The target is a bacterial globin, a member of a family of largely helical, heme-binding proteins. The site is mostly helix, bordered by loops, and mixes leucines with polar and charged side chains.

Target sequence: MKYGELDGSFLAAGGESGIFSLVEDFYRQMETLPQAKLIRSMHPDDLTESIDKLARFLCAWLGGPKLYREKYGAISIPRAHQHLSISTTERDAWLLCMQKALLNTDYTDDFQQYLLRQLAVPANRCVNAA

The binder is a nanobody (VHH), with this starting sequence: EVQLVESGGRLVRTGGSLRLSCAASGSTSRIVNMGWFRQAPGKEREVVALIQILLDLDWHADFVKGRFTISRDNAKNTVYLQMNSLKPEDTAVYYCAAEHRDGGAMYWGQGTQVTVSS

A model of the two together, with the target as the first chain:
């Protein structure tokens, strides 16, 4: 299955349920890693909505159903984060949390690397502080 | 299997500088993160700095930010820790660590002693 074709990445990630599991682990990493202390503090205590939003966004991002748009409407990633002070340090911590979550999946090495490289793009677009 | 060999720890005066190095060998293609930890007597081991290899992103703990810099020589599978403006509180055994792709298994070097005198 080739990544980046229509729903190929979505299926390789285990579809909706696989992506929700990945995002749940991603937020578990954010709660435990010292490197993620600041970005964790930028989230509500209850992560239920944060998990739902990110998982739904990633479903569409990976070529699956537009679950974020169906529930939350259209979003601009930079605009949604403009009220936060997000430096390259916060971006790197976000990507570290995602890397740790990917390491816990049964995804292939190639797919894990592909996903991490692709997710660096929207993560970079959230950076708004020096 | 990954083997890590640290070098460079020694006695230095407060305000001094020191460069640690760590050479990795073995199954280095499966290393996803490398970094430096330290452990002072009576304290828990703590992360000092980290490099995420795929994206070449680095992170430094707040207590060393602006004073320590991690870097990597990709061609030699070697990471460095440049330590400037050293304080007695930086006295510790410094460990090189590598996180392996297989379930996040951690490999550790033997440790190198850094002692900062008044």
């Amino acid at each position: 299955m080739k990544y980046g074709e229509l729903d190929g990445s979505f299926l390789a990630a285990g579809g909706e349920s696989g992506i929700f599991s990945l995002v749940e682990d991603f937020y578990r990493q954010m709660e435990t890693l010292p490197q993620a202390k600041l970005i964790r503090s930028m989230h509500p205590d209850d992560l239920t909505e944060s998990i739902d939003k990110l998982a739904r966004f990633l479903c569409a991002w990976l070529g699956g159903p537009k679950l974020y748009r169906e529930k939350y409407g259209a979003i601009s990633i930079p605009r949604a984060h403009q009220h936060l002070s997000i430096s390259t340090t916060e971006r790197d911590a976000w990507l570290l949390c995602m890397q740790k979550a990917l390491l816990n999946t049964d995804y292939t090495d190639d797919f894990q690397q592909y996903l991490l490289r692709q997710l660096a793009v929207p993560a970079n677009r959230c950076v708004n502080a020096a | 299997e990954v083997q890590l060999v640290e070098s460079g720890g020694r006695l230095v005066r407060t305000g001094g500088s020191l460069r640690l190095s760590c050479a990795a060998s073995g199954s280095t293609s499966r290393i996803v993160n490398m970094g430096w930890f330290r452990q002072a007597p009576g304290k828990e081991r703590e992360v000092v700095a980290l490099i995420q290899i795929l994206l070449d992103l680095d992170w430094h703990a707040d207590f060393v930010k602006g004073r320590f810099t991690i870097s990597r020589d990709n061609a030699k599978n070697t990471v460095y820790l440049q330590m400037n403006s050293l304080k007695p509180e930086d006295t510790a055994v410094y460990y090189c660590a590598a996180e392996h792709r297989d379930g996040g298994a951690m490999y550790w070097g033997q440790g190198t002693q850094v002692t900062v005198s008044s």

Numbering is sequential along each chain rather than by an antibody scheme. All structures and binding effects in this ranked series are predictions, not measurements, and may be mistaken.

In the starting model, the binder's CDR2 lies across target L95 and L116, with W59 reaching target Q35. CDR1 meets target Q99, L103 and D109, while CDR3 pairs with the charges of target K100 and D109. Each candidate is built on and compared with the baseline, the best design so far.

N33D+R101E is computed to be unfavorable. In the baseline, binder N33 hydrogen-bonds to target Q99, and binder R101 forms a salt bridge with target D109. The candidate has no reliable pose, but a glutamate facing that aspartate would plausibly turn attraction into repulsion.

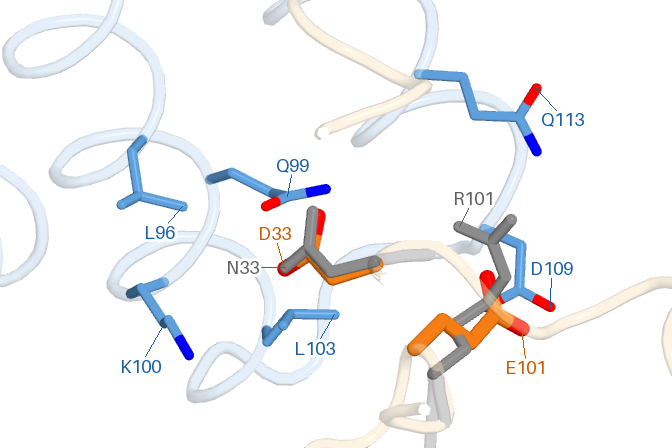
N33D+R101E overlaid on the baseline pose near target Q99 and D109, with old side chains gray, new ones orange and target residues blue. Only one of the repeated predictions is pictured each time, with dashes for its possible hydrogen bonds; the text counts only contacts that most of the models share.

R30S+E99H is expected to be a weaker binder. The original side chains make salt bridges, binder R30 to target D109 and binder E99 to target K100. Neither replacement keeps its charge, though with the complex unresolved, the loss cannot be assigned to either.

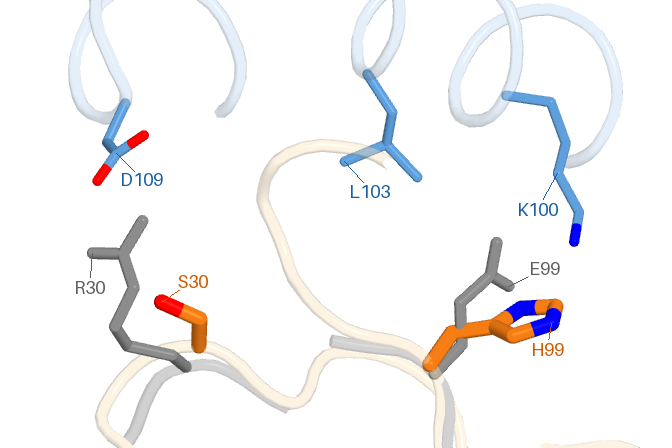
R30S+E99H laid onto the baseline pose, with target K100, L103 and D109.

For R30Q+D58P, the computed effect is unfavorable. Glutamine lacks the charge that pairs with target D109. Binder D58 only grazes target D92, but proline could constrain the CDR2 backbone. The candidate's placement is too uncertain to check either idea.

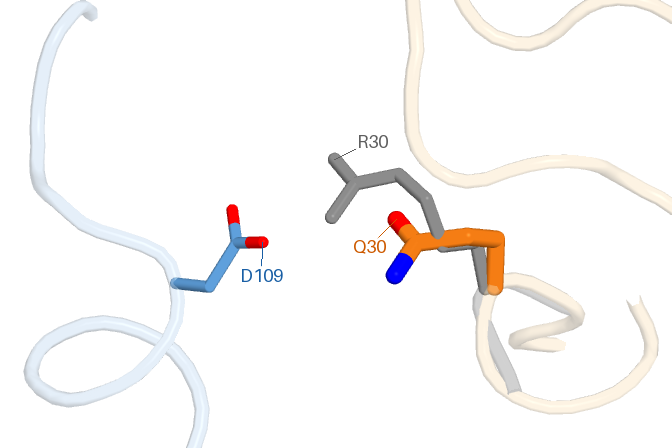
R30Q beside target D109.

N33A+L55E gives a predicted weaker binder. Alanine cannot keep the hydrogen bond to target Q99, and glutamate replaces a leucine resting against target L95, L116 and R117. No dependable pose emerges, but burying a charge beside leucines is likely to be costly.

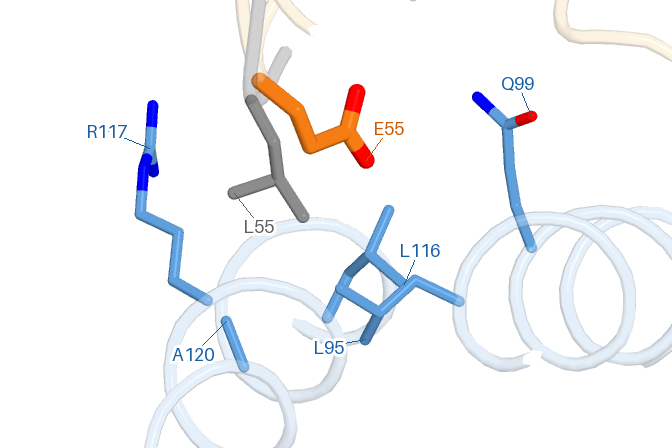
L55E superimposed on the baseline pose among target L95, L116 and R117.

L50I+E99Q is modelled as unfavorable. Binder L50 lightly brushes target Q35 and L96, while binder E99 pairs with target K100. Glutamine keeps roughly the size of glutamate without its charge, suggesting that the charge matters, although the isoleucine may contribute and the new contacts are unknown.

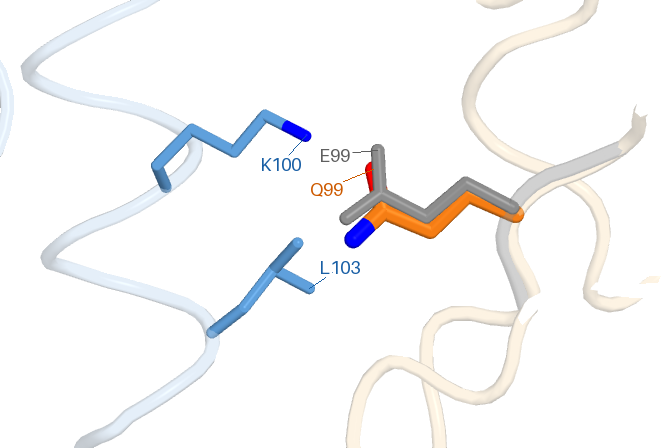
Binder E99Q overlaid on the baseline pose near target K100 and L103.

A weaker binder is expected from L57I+G103S. Binder L57 lies against target D92 and L95, and binder G103 has no lasting contact. The mutations move a branch closer to the CDR2 backbone and remove a flexible CDR3 glycine. Without a trustworthy pose, the cause stays open.

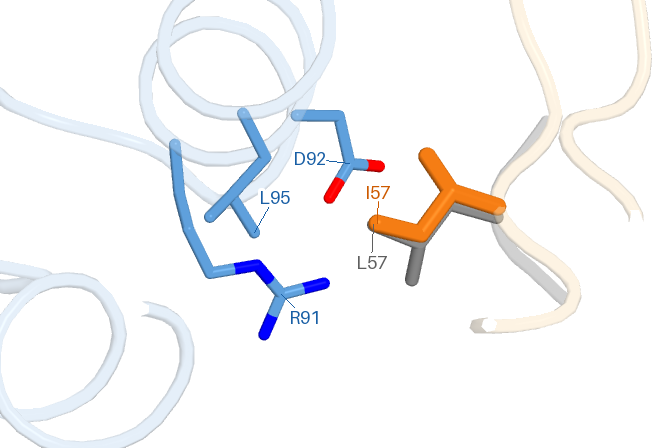
L57I with target R91, D92 and L95.

L57T+G103R is computed to be favorable and becomes the baseline. The smaller, more polar threonine stays against target D92 but leaves target L95. Where glycine offered no side chain, arginine forms a salt bridge with target D106 and a hydrogen bond to the backbone of target N104. Binder Q52 also gains a hydrogen bond to target Q99. The new hold on the target loop is a plausible reason, though neither mutation is tested alone.

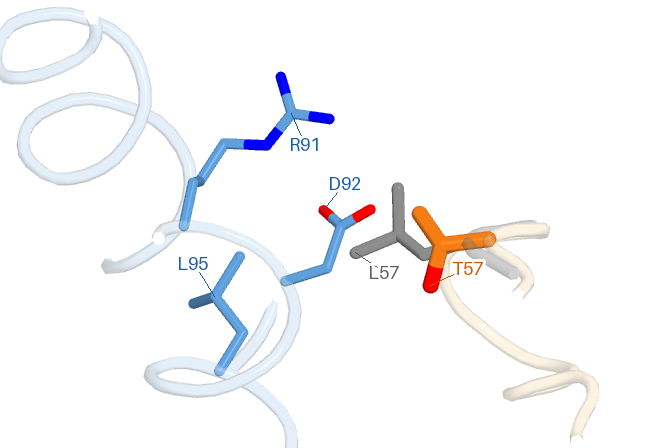
L57T with target R91, D92 and L95.

L50Y+R101E is expected to be a much weaker binder. Binder L50 sits on target L96, where tyrosine may be too bulky. Binder R101 touches target Q113 and pairs with target D109, so charge reversal again risks repulsion. Both explanations are inferences, since the candidate cannot be placed reliably.

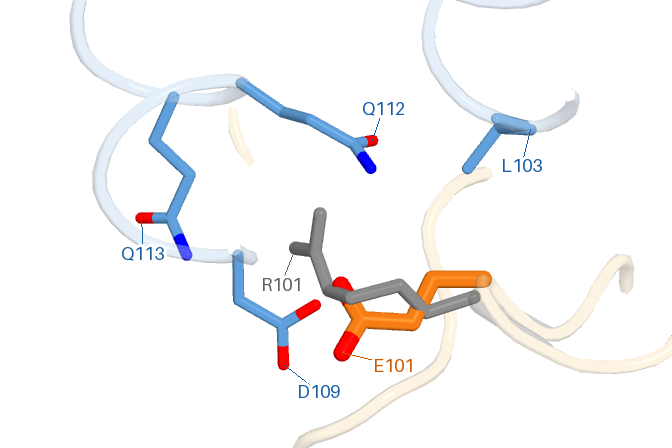
R101E laid onto the baseline pose near target D109 and Q113.

With Q52M+W59L, a stronger binder is expected, and both mutations join the baseline. Methionine gives up glutamine's hydrogen bond to target Q99 but lies along target L95, L96 and Q99. Tryptophan rested only on target Q35, whereas leucine also reaches target D92, A93 and L96. Binder T57 gains a hydrogen bond to target D92. These aliphatic side chains seem to fit the leucine-bearing helix more closely.

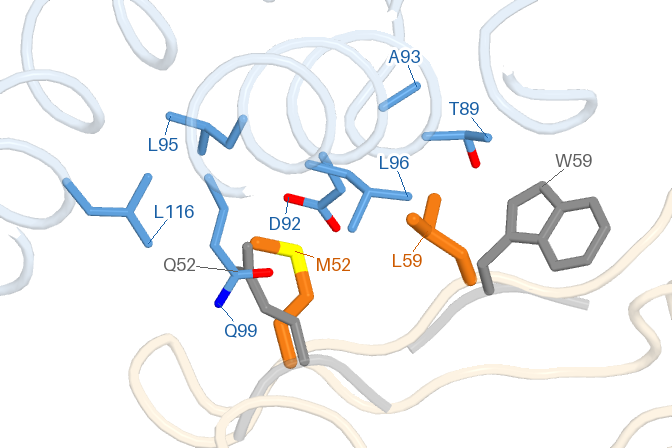
Q52M+W59L against target D92, A93, L95, L96 and Q99.

The computed effect of R30K+N33E is strongly unfavorable. Lysine keeps the positive charge facing target D109, though with shorter reach. Glutamate adds length and charge where asparagine hydrogen-bonds to target Q99. There is no credible pose, but both candidates with an acid at binder position 33 fare poorly, hinting that a neutral amide suits it.

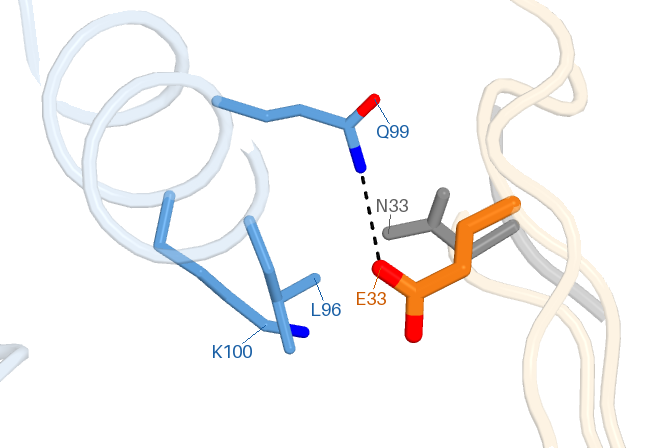
N33E near target L96, Q99 and K100.

L54H+L59Q yields a far weaker predicted binder. Histidine keeps target Q113 but loses leucine's contacts with target L116 and R117. Glutamine retreats to target D92 alone, hydrogen-bonding to its backbone. Binder V47 picks up target Q35, but binder T57 and R103 lose hydrogen bonds and binder R101 leaves target Q113. The new polar contact apparently cannot repay the lost packing.

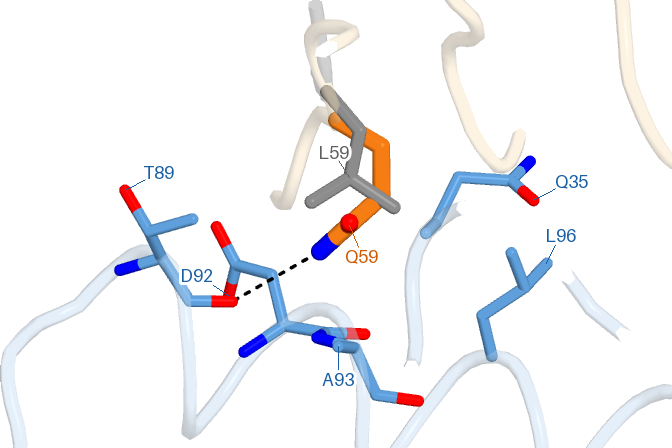
L59Q among target Q35, D92, A93 and L96.

L55F+T57I is computed to be unfavorable. Phenylalanine keeps leucine's contacts with target L95 and L116 and adds target R117 and A120. Isoleucine stays on target D92 but has no hydroxyl to bond with it. The wider footprint brings no net benefit, and the contacts do not settle which mutation is responsible.

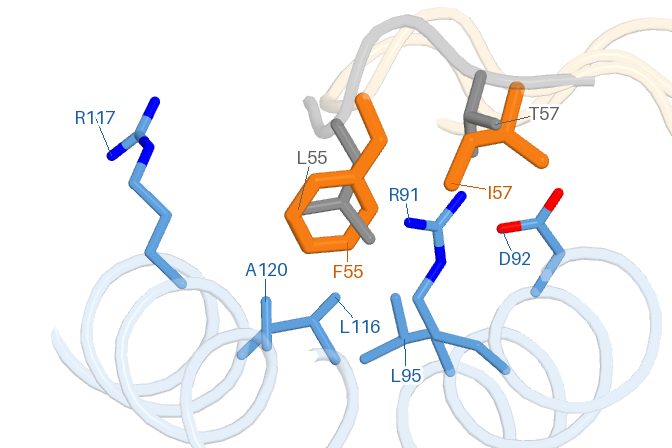
L55F+T57I with target D92, L95, L116, R117 and A120.

A much weaker binder is predicted for V32T+L54I. Valine packs against target L103, while the similarly shaped threonine only skims target Q99 and L103. Isoleucine retains leucine's partners, target Q113, L116 and R117. A hydroxyl may be ill suited to the nonpolar contact at binder position 32, although altered branching at 54 could also cost something.

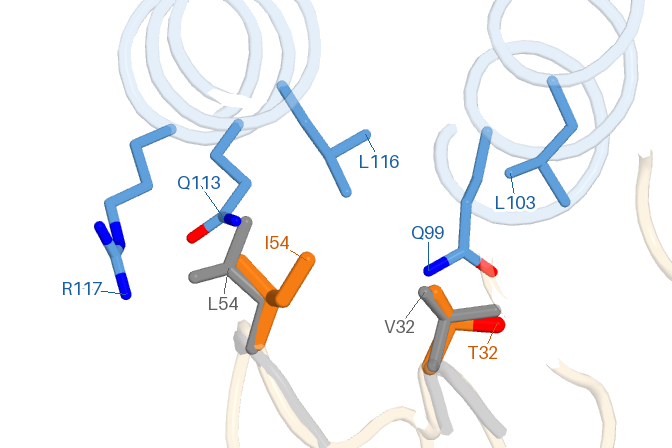
V32T+L54I near target L103, Q113, L116 and R117.

L55I+R103K comes out as unfavorable in the computation. Isoleucine still meets target L95 and L116. Lysine keeps the salt bridge to target D106, but the backbone hydrogen bond moves from target N104 to T105. Binder L54 trades packing against target R117 for a hydrogen bond from its own backbone, while binder L59 and R101 lose target L96 and Q113, respectively. These conservative mutations may loosen the wider fit.

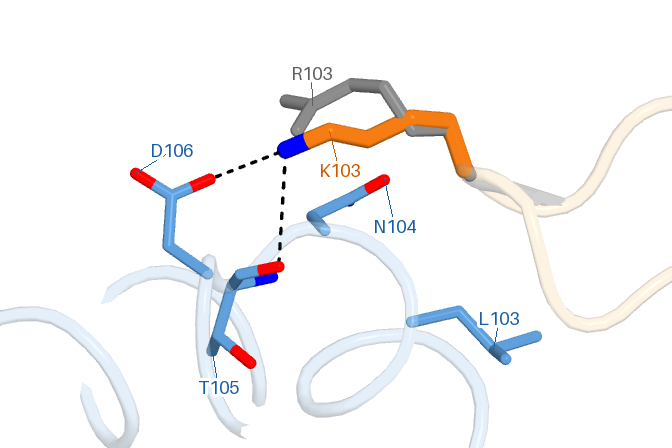
Binder R103K beside target N104, T105 and D106.

V32H+E99Y is computed to be highly unfavorable. Both original side chains touch target L103, and the glutamate also pairs with target K100. The model finds no convincing arrangement, possibly because the rings crowd that leucine while the salt bridge disappears.

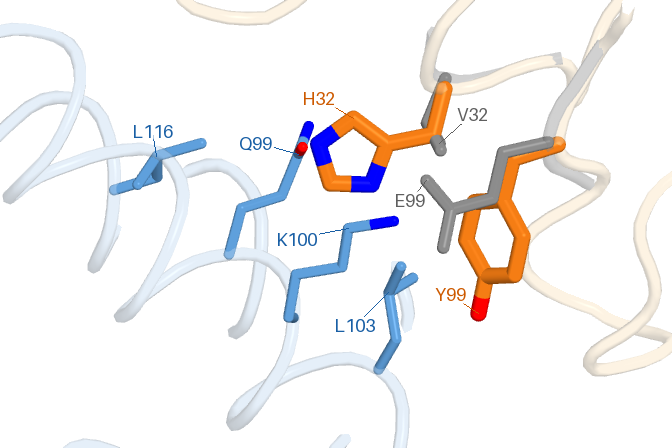
V32H+E99Y superimposed on the baseline pose near target Q99, K100 and L103.

R30S+D58K is predicted to be roughly neutral, so the baseline stays. Serine loses the salt bridge to target D109, and lysine, like aspartate before it, hardly meets target D92. Binder L55 gains target R117, while binder T57 loses its hydrogen bond and binder R101 its contact with target Q113. The bridge from binder R30 looks dispensable here, unless the lysine compensates.

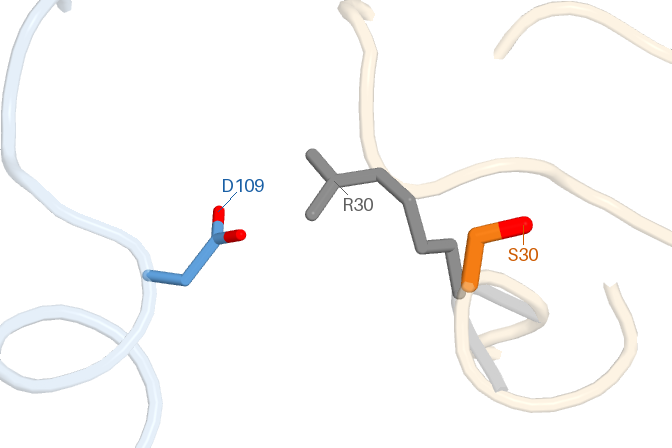
R30S beside target D109.

For L50S+G104W, the expectation is a far weaker binder. Serine is probably too small and polar to replace leucine against target L96. Binder G104, in glancing contact with target L103, may have no room for tryptophan. The pose is too uncertain to separate these possibilities.

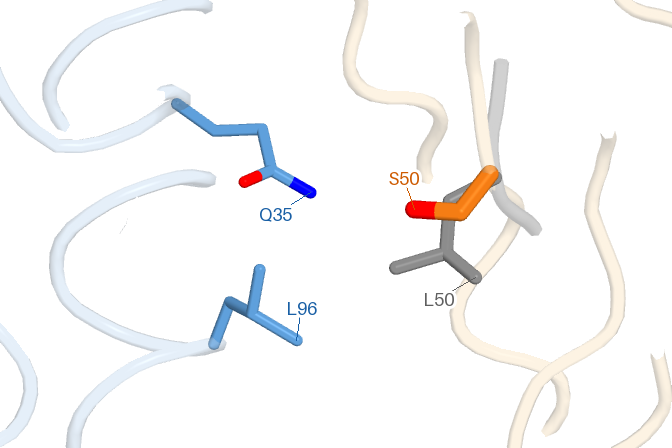
L50S near target Q35 and L96.

T57I+H100T is expected to be a stronger binder and is carried forward. Isoleucine remains against target D92 without threonine's hydrogen bond. Binder T100 just brushes target L103, where histidine had no stable contact. Binder L55 gains target R117, and binder L59 loses target L96. These contacts do not clearly explain the gain. Since T57I also appears in an unfavorable pair with L55F, the accompanying mutation evidently matters.

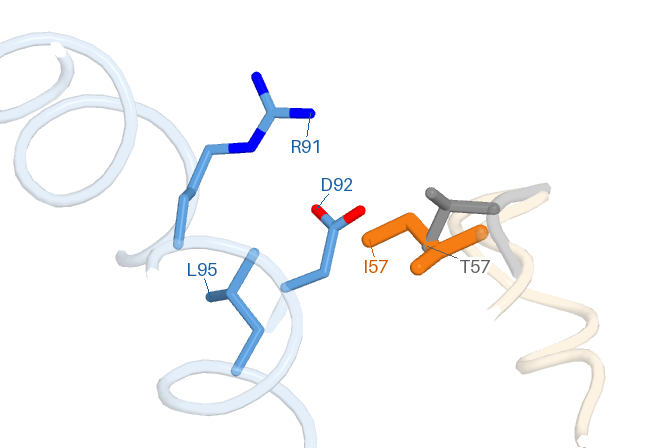
T57I with target R91, D92 and L95.

The best design overall is this last candidate, which carries Q52M+L57I+W59L+H100T+G103R relative to the start. It is expected to be a much stronger binder than the starting design, and its interface is modelled with confidence.

Final sequence: EVQLVESGGRLVRTGGSLRLSCAASGSTSRIVNMGWFRQAPGKEREVVALIMILLDIDLHADFVKGRFTISRDNAKNTVYLQMNSLKPEDTAVYYCAAETRDRGAMYWGQGTQVTVSS

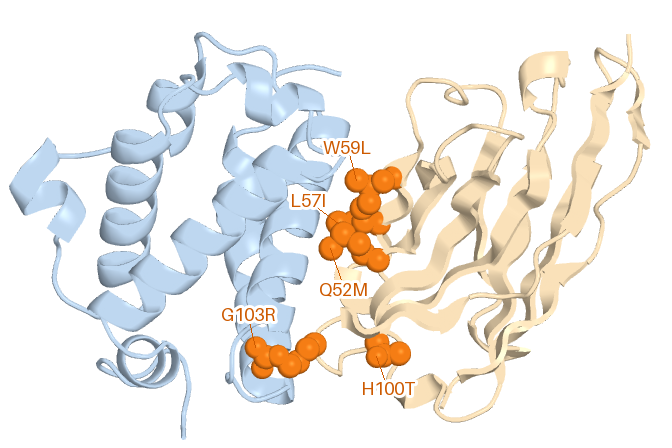
The whole final complex, with the target pale blue, the binder pale orange and side chains that differ from the start as orange spheres.

Against this globin, the predictions favor an aliphatic center: binder V32 on target L103, binder L50 and M52 around target L96, and binder L54 and L55 on target L116 and R117, with binder M52 and L55 also covering target L95. Binder I57 and L59 flank this patch at target D92, though the preference at 57 is unresolved. Around the center, they favor matched polar groups: a neutral amide at binder 33 for target Q99, an acid at binder 99 for target K100, and arginines at binder 101 and 103 facing target D109 and D106. The charge at binder 30 seems less important.

The predictions disfavor acids at binder 33, 55 and 101, loss of the acid at 99, polar replacements at 32, 50, 54 and 59, and aromatic bulk at 50, 55 and 104. Even leucine-to-isoleucine swaps at binder 50, 54 and 55 occur only in unfavorable candidates. Because every mutation is tested with a partner, each single-position preference remains an inference.